Scientist: A tryptophan lies among the aromatic and aliphatic side chains on the strands of this site. The target is a DUF1579 domain-containing protein from Rhodanobacteraceae, with this sequence: MKTCTLWRVILVATISFVAQNVAVAQSLNAPLLDRLTGTWVLRGDIAGKSVTHDIVAQWVLAHQYIQIHETSRSRTAAGAPEYDAIVYIGWNPDLKQYSCLWLDSTGGNGLVGTAFGHAESNPAELAFIWSGKNGDPSLSNTFAYDRATDSWRWTIDNIDKGRHRSFANVKLTRQ

The binder is a nanobody, numbered straight along its chain, and it starts as: QVQLQESGGGLVQPGGSLRLSCAASGTVSGWILAGWYRQAPGKERELVASIFSAIFKEYAESVEGRFTISRDNVKNTLYLQMNSLKPEDTAMYYCRDFLSNSWGQGTQVTVSS

Backbone model:
């Protein structure tokens, strides 16, 4: 609401053909990502441990990116979620693929290029791959959509020399 | 550029203990998923332990109950505590950061009577 009002005020105040064109041209048309939006409960196994996390996924920044906020229901002694993550998904038009920036409460010392995973466009899944300097896959995080149930399955595999070892297998259902 | 360096390997008698450390130089942004691998002569490299979010730990069956993976978030250092060591634990041990696909140079662990 407020962002739409601010956007309209900016367009009206400038009376500028350029300002209106810029706002329209930035939106990302990605039907699969539209289905990811909403409030979800994540349940399943991570490293053999049953988990329940809460997910909020929404379009942000003029419909250019999906933001996913994932929080564990388990808490630290101080009352904070034991796991807390923010994930951004956007489109790379030069490479014609999605990029995924995964930030979490246990993450590293900043924003560097190796933090990005990449996925080719697909009508039913986002198979993000992280690779090293030589391009060898080391980690996959696949978001597979089940249209019949309107649910997602997320799987994380460790990869060594093309061999996959399952690390996480969780299902998202709408709240 | 991320560089990982293991330390703490050595020669130990069966039943002994070692603590391996993996220190990062440079910025580590993919430290979300990390693990220890080992490779014995003539064998394929195998995942020994992995850690996600400090609370999710996975171990190879052969080391379950004897090895403990942990992380010091302040020092940004990965550890492998190795207890009740056996001759079959003899291998070169490597740490790995999964998001950057970075490996250390390895540290030798030798368990011999």
């Amino acid at each position: 609401m407020k962002t739409c009002t601010l956007w309209r005020v900016i367009l009206v105040a400038t009376i500028s053909f350029v300002a209106q064109n810029v706002a329209v041209a930035q939106s990302l048309n990605a039907p699969l990502l539209d289905r990811l939006t909403g409030t979800w409960v994540l349940r399943g196994d991570i490293a053999g441990k049953s988990v329940t996390h809460d997910i909020v996924a929404q379009w942000v920044l003029a419909h250019q990116y999906i933001q996913i906020h994932e929080t564990s229901r388990s808490r630290t002694a101080a009352g904070a979620p034991e796991y807390d993550a923010i994930v951004y998904i956007g489109w790379n038009p030069d490479l014609k693929q999605y990029s995924c920036l995964w930030l979490d409460s246990t993450g590293g010392n900043g924003l560097v290029g190796t933090a990005f995973g990449h996925a080719e466009s697909n009508p039913a899944e986002l198979a993000f791959i992280w690779s090293g300097k030589n391009g060898d896959p080391s980690l996959s995080n696949t978001f597979a959509y089940d249209r019949a149930t309107d649910s997602w399955r997320w799987t994380i595999d460790n990869i060594d020399k093309g061999r996959h070892r399952s690390f996480a297998n969780v299902k998202l259902t709408r709240q | 550029q991320v560089q990982l360096q293991e330390s703490g390997g050595g020669l130990v008698q069966p039943g002994g203990s070692l603590r391996l450390s993996c220190a990062a130089s440079g910025t580590v942004s993919g430290w979300i998923l990390a693990g220890w691998y080992r490779q014995a002569p003539g064998k394929e490299r195998e995942l020994v332990a992995s850690i996600f979010s400090a609370i999710f730990k996975e171990y190879a069956e052969s080391v379950e109950g004897r090895f403990t993976i942990s992380r010091d978030n302040v020092k940004n250092t990965l550890y492998l505590q190795m207890n009740s060591l056996k001759p079959e634990d003899t291998a070169m041990y490597y740490c790995r950061d999964f998001l950057s696909n970075s490996w250390g140079q390895g540290t030798q662990v030798t368990v011999s009577s």

Colleague: That tryptophan is the target's W102. All the structures and binding effects here come from computation, not measurement. Each mutant is compared with the baseline, the best design so far, which is initially the starting nanobody.

Scientist: What happens with S to V at position 29, in CDR1, and S to R at position 53, in CDR2?

Colleague: Predicted affinity is about the same, so the baseline stays. S53 rests against target Y83, whereas R53 hydrogen-bonds to it, reaches W102 and forms a salt bridge with E70. But V29 gives up the serine's contact with target A115, and binder I32 loses target W102. Gains and losses may cancel.

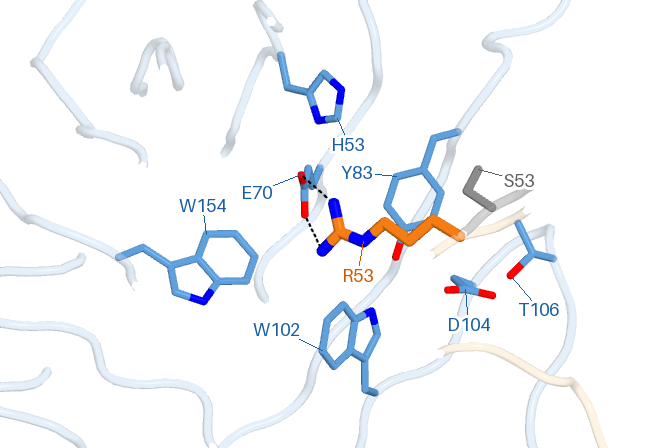
S to R at position 53 near target E70, Y83 and W102, with the old side chain gray, the new one orange and target residues blue. Here and below, any dashes link polar atoms that lie close in one sampled model; the text follows the consensus of the predictions, so the two can differ.

Scientist: And F to V at position 52 with I to L at position 55, both in CDR2?

Colleague: That mutant comes out far behind in the prediction. In the baseline, F52 nestles among target I46, Y83, W102 and F167, and I55 meets E82. Valine probably cannot fill the ring's space, but the mutant has no reliable pose in which to check that.

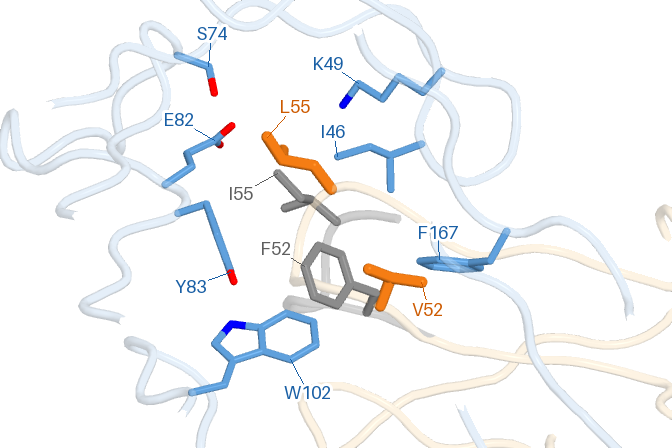
F to V at position 52 and I to L at position 55, overlaid on the baseline pose near target E82, Y83 and W102.

Scientist: What about F to Q at position 56, in CDR2, and R to S at position 96, in CDR3?

Colleague: Predicted affinity is much lower. F56 lies against target I46, K49 and V51, and R96 hydrogen-bonds to the backbone of target I159. Glutamine is less hydrophobic and serine has little reach, so either could be responsible; the new contacts are uncertain.

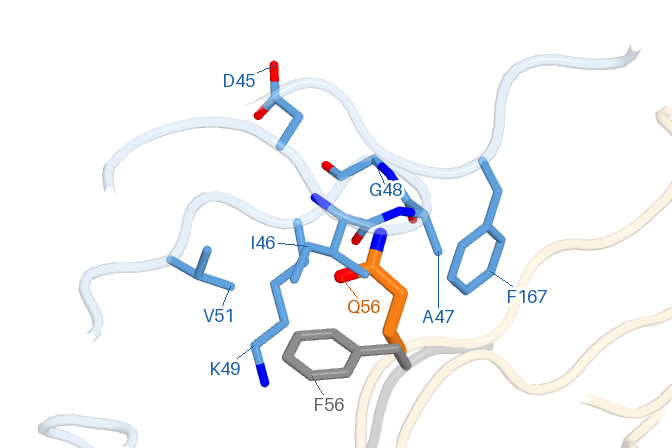
F to Q at position 56, overlaid on the baseline pose near target I46, K49 and V51.

Scientist: Take S to E at position 53, F to Y at position 56 and, in CDR3, N to L at position 101.

Colleague: It is a far poorer predicted binder, with no dependable placement. Glutamate would bring negative charge near target E70, and tyrosine adds a hydroxyl beside a hydrophobic patch. Leucine cannot make a side-chain hydrogen bond, whereas N101 bonds to the backbone of target D136.

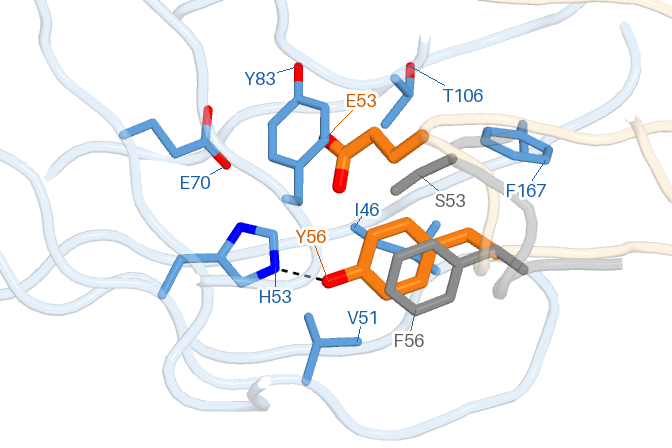
F to Y at position 56 and S to E at position 53, near target I46, V51, E70 and Y83.

Scientist: How about V to F at position 28 and L to G at position 33, in CDR1?

Colleague: The prediction puts them far behind. V28 makes a backbone hydrogen bond with target N109, and L33 covers target L139 and F167. Glycine would leave that greasy surface bare, though an unresolved pose leaves this a guess.

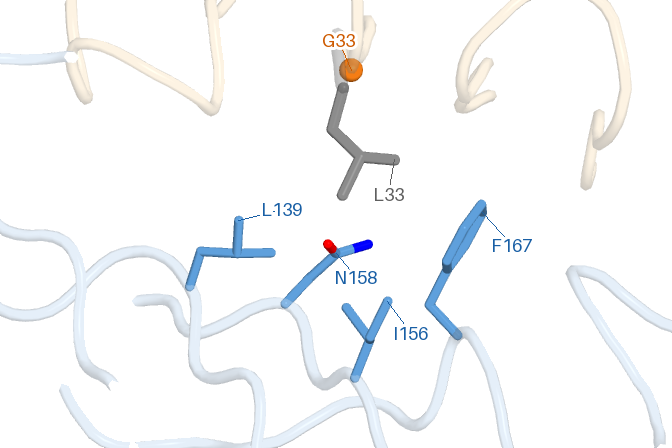
L to G at position 33, overlaid on the baseline pose near target L139 and F167.

Scientist: Suppose we have W to Y at position 31, I to L at position 32 and L to S at position 99?

Colleague: Again predicted affinity is much lower, and the binding mode is unclear. In CDR1, W31 only grazes target T106, while I32 meets W102 and D104. In CDR3, L99 sits against target W130 and L139, which a small polar serine would plausibly cover less well.

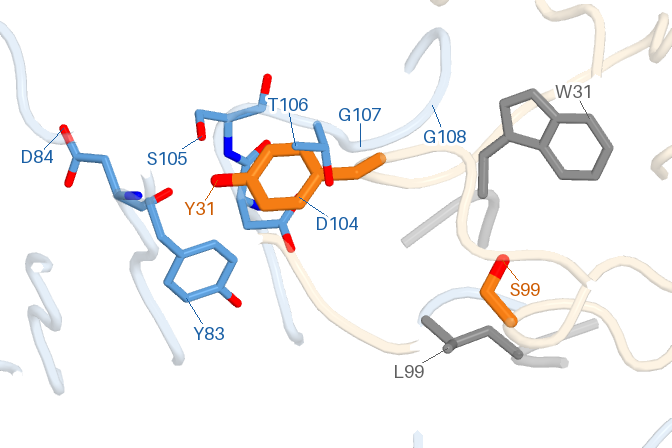
W to Y at position 31 and L to S at position 99, overlaid on the baseline pose with target D104, T106 and G107 drawn.

Scientist: What of V to F at position 28, I to P at position 55 and N to D at position 101?

Colleague: This mutant falls far behind in the prediction, without a trustworthy pose. Proline could distort CDR2 where it meets target E82. Aspartate lacks the amide donor that N101 presumably offers the backbone of target D136, and brings a like charge near that residue.

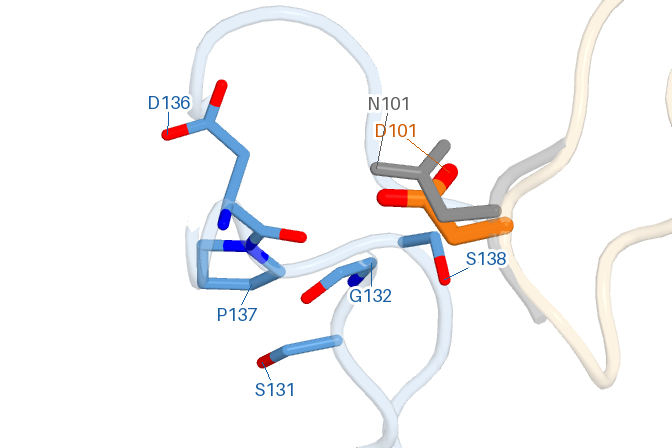
N to D at position 101, overlaid on the baseline pose near target G132, D136 and S138.

Scientist: And T to S at position 27, in CDR1, with F to K at position 56?

Colleague: They make a much poorer predicted binder. T27 touches target N109 and V112, and serine removes only a methyl. Lysine replaces a ring with a positive charge near target K49, which seems the likelier problem, although the new arrangement is uncertain.

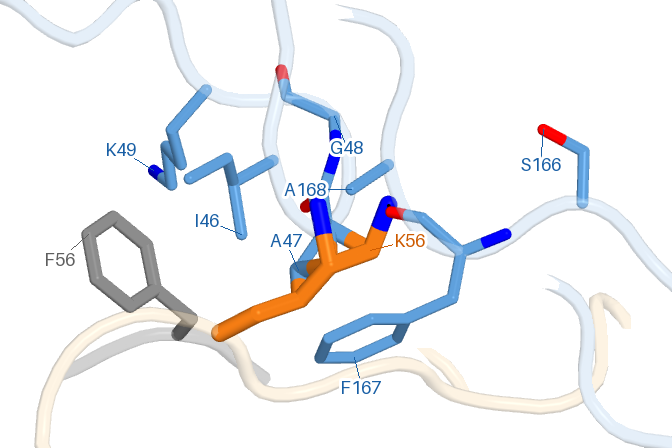
F to K at position 56, near target I46, K49 and F167.

Scientist: How do S to T at position 29, I to N at position 32 and L to W at position 99 fare?

Colleague: Predicted affinity is lower. W99 keeps target W130 and L139 and adds W102, but binder N32 and F52 both lose that tryptophan, and T29 has no lasting contact. The bulky indole may displace its neighbours, or the CDR1 mutations may be the cost.

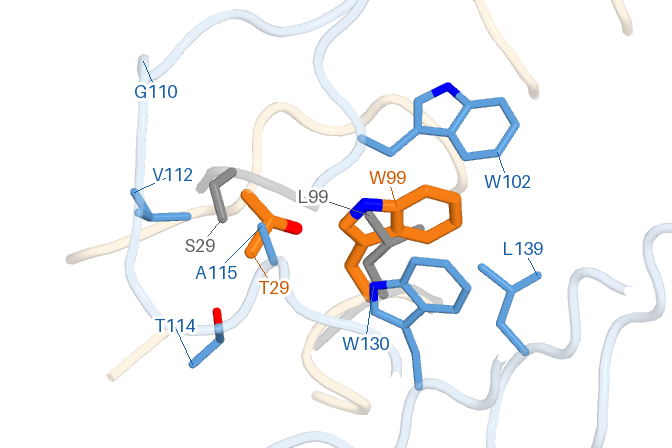
L to W at position 99 and S to T at position 29, near target W102, A115, W130 and L139.

Scientist: What about R to S at position 96 with S to L at position 100, in CDR3?

Colleague: The pair comes out far behind in the prediction and cannot be placed reliably. S100 sits against target T114, where leucine may be too large. Serine at 96 is also unlikely to reach target I159 as arginine does.

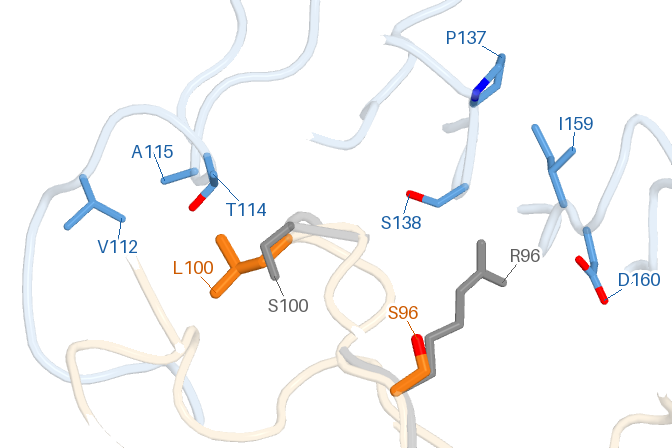
R to S at position 96 and S to L at position 100, overlaid on the baseline pose near target T114, S138 and I159.

Scientist: Consider S to L at position 50, in CDR2, and F to Y at position 56.

Colleague: Predicted affinity is far lower, with the pose in doubt. S50 just brushes target N158 and F167, so leucine might crowd them. Tyrosine's hydroxyl may also suit target I46 and V51 poorly, but that mutation has no solo test.

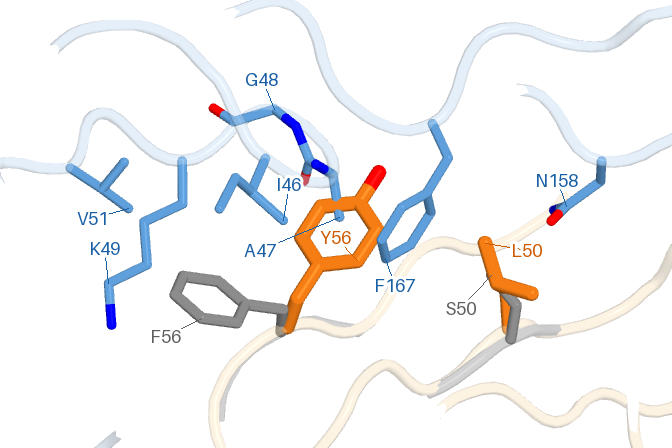
F to Y at position 56 and S to L at position 50, overlaid on the baseline pose near target I46, V51, N158 and F167.

Scientist: And S to T at position 100 with N to L at position 101?

Colleague: That is a far poorer predicted binder. Threonine adds just a methyl near target T114, while leucine removes the amide beside target G132, D136 and S138. I suspect the lost hydrogen bond, but no credible pose confirms it.

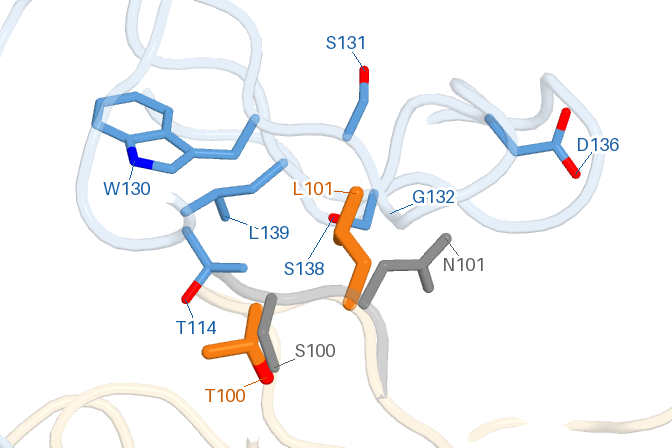
N to L at position 101 and S to T at position 100, overlaid on the baseline pose near target T114, D136 and S138.

Scientist: What follows from W to H at position 31, F to V at position 52 and I to S at position 55?

Colleague: Much lower predicted affinity, and no settled binding mode. All three side chains shrink. F52 touches much more of the target than W31 or I55 does, so losing its ring is a plausible cause.

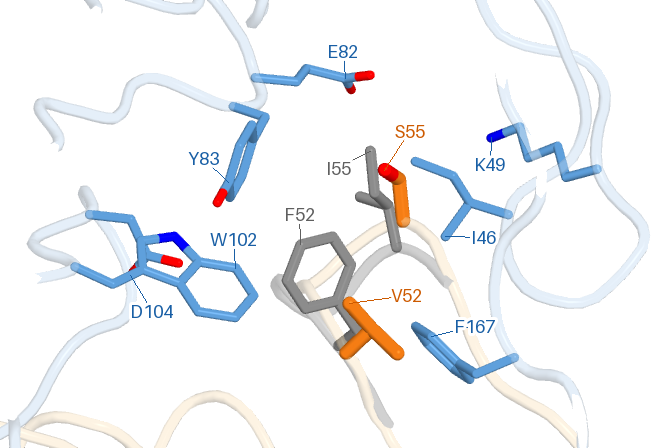
F to V at position 52 and I to S at position 55, overlaid on the baseline pose near target E82, Y83, W102 and F167.

Scientist: How about V to A at position 28 and L to F at position 33?

Colleague: This mutant comes out ahead in the prediction and becomes the baseline. F33 keeps leucine's contacts with target L139 and F167 and extends to N158, probably filling that space better. A28 loses the backbone bond to target N109, and binder I32 leaves target W102 and D104, while CDR2 gains contacts with target T106. The credit belongs to the pair.

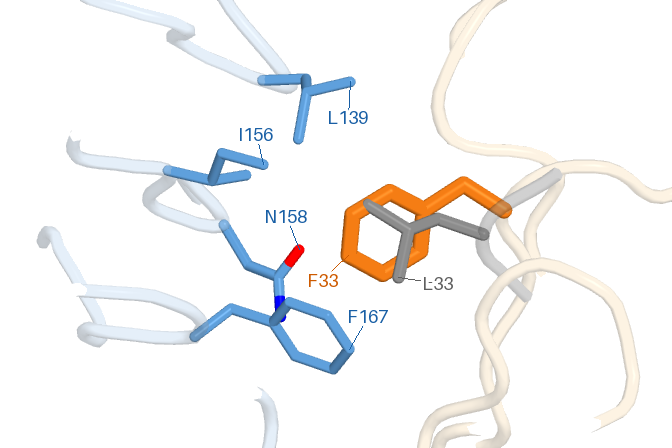
L to F at position 33, near target L139, I156, N158 and F167.

Scientist: On that baseline, what about S to G at position 53, E to A at position 58 and L to F at position 99?

Colleague: Predicted affinity is higher, and all three are carried into the new baseline. L99 now touches only target W130, whereas F99 spans W102, W130 and L139. In CDR2, G53 gives up hydrogen bonds to target D104 and T106, and A58 loses a salt bridge with target R165 but still meets A47 and F167. The added aromatic contact may outweigh those losses.

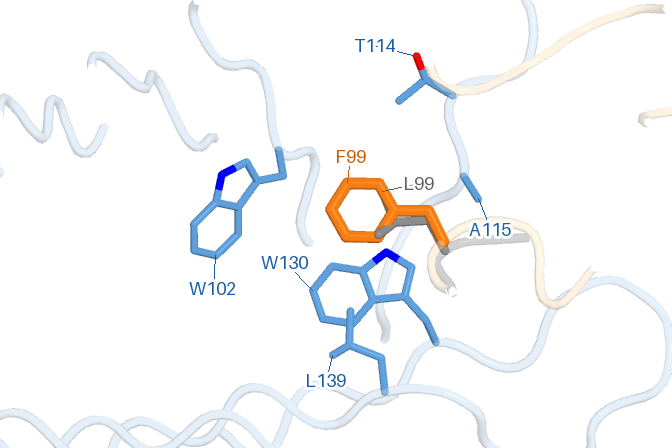
L to F at position 99, near target W102, W130 and L139.

Scientist: Then A to N at position 28, F to V at position 98 and F to L at position 99?

Colleague: It is a poorer predicted binder. N28 gains a hydrogen bond to target N109, but V98 loses N158, while keeping its backbone bond to S138. L99 lets go of target W102 and L139. This supports a role for the CDR3 rings without separating them.

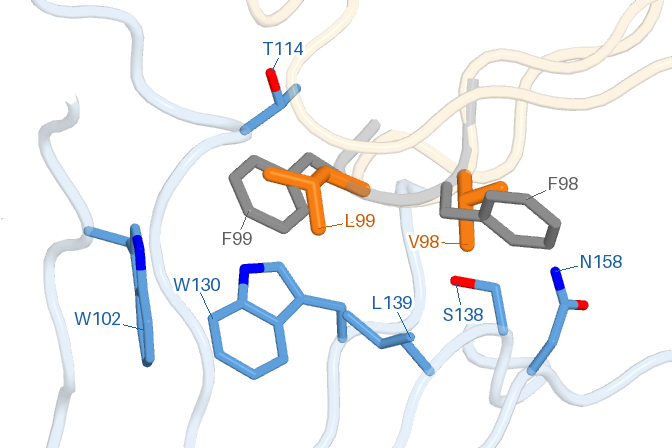
F to L at position 99 and F to V at position 98, near target W102, W130, L139 and N158.

Scientist: And F to V at position 98 with N to R at position 101?

Colleague: These land far behind in the prediction, with no reliable pose. Baseline N101 hydrogen-bonds to the backbone of target S131 and D136, and arginine may be too long for that fit. Valine also offers target L139 and N158 less surface than F98.

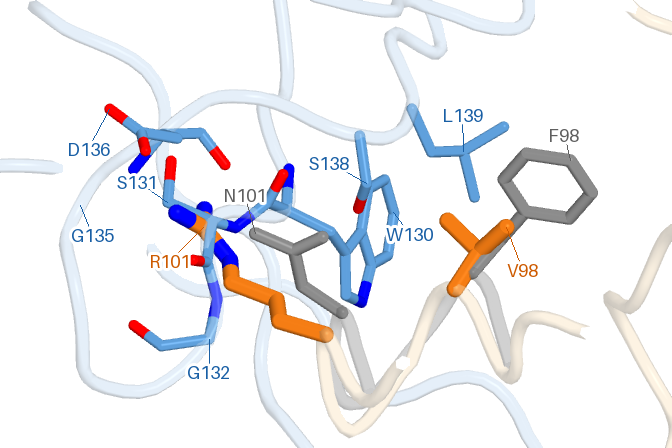
N to R at position 101 and F to V at position 98, overlaid on the baseline pose near target S131, D136, S138 and L139.

Scientist: What about I to P at position 55 and R to P at position 96?

Colleague: Predicted affinity is much lower, and the placement is doubtful. I55 leans on target E82 and Y83, and R96 bonds to the backbone of target I159. Proline would remove those side chains and constrain both loops.

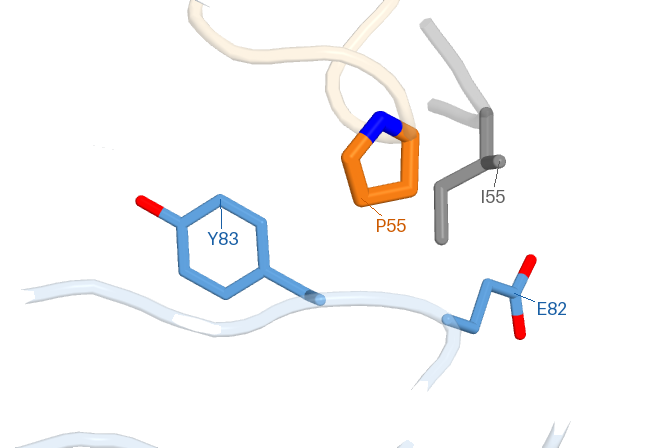
I to P at position 55, near target E82 and Y83.

Scientist: Which design is best overall, and what does this target want?

Colleague: The baseline with A28, F33, G53, A58 and F99 is a far better predicted binder than the start, and its modelled interface is confident: QVQLQESGGGLVQPGGSLRLSCAASGTASGWIFAGWYRQAPGKERELVASIFGAIFKAYAESVEGRFTISRDNVKNTLYLQMNSLKPEDTAMYYCRDFFSNSWGQGTQVTVSS

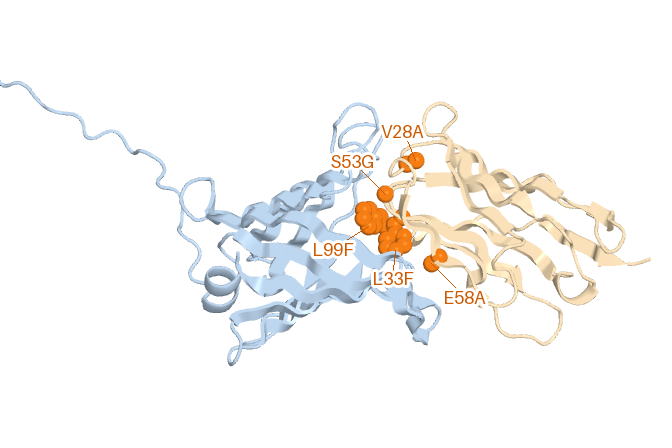
The whole final complex, with the target pale blue, the binder pale orange and side chains that differ from the start as orange spheres.

Colleague: The predictions favor phenylalanines over the target's hydrophobic strands. Binder F33 covers L139, I156 and F167; F52 meets Y83, W102 and F167; F56 meets I46, H53 and Y83; F98 lies on L139 and N158; and F99 spans W102, W130 and L139.

They also favor keeping binder R96 and N101, which hydrogen-bond to the target backbone. Framework E44 and R45 form salt bridges with target R163 and D160, though neither is tested by mutation. Small residues are accommodated at binder positions 28, 53 and 58.

The predictions argue against shrinking those rings, adding polarity at 56, replacing N101, or putting proline at 55 or 96. Because every mutant combines mutations, each single-position preference remains an inference.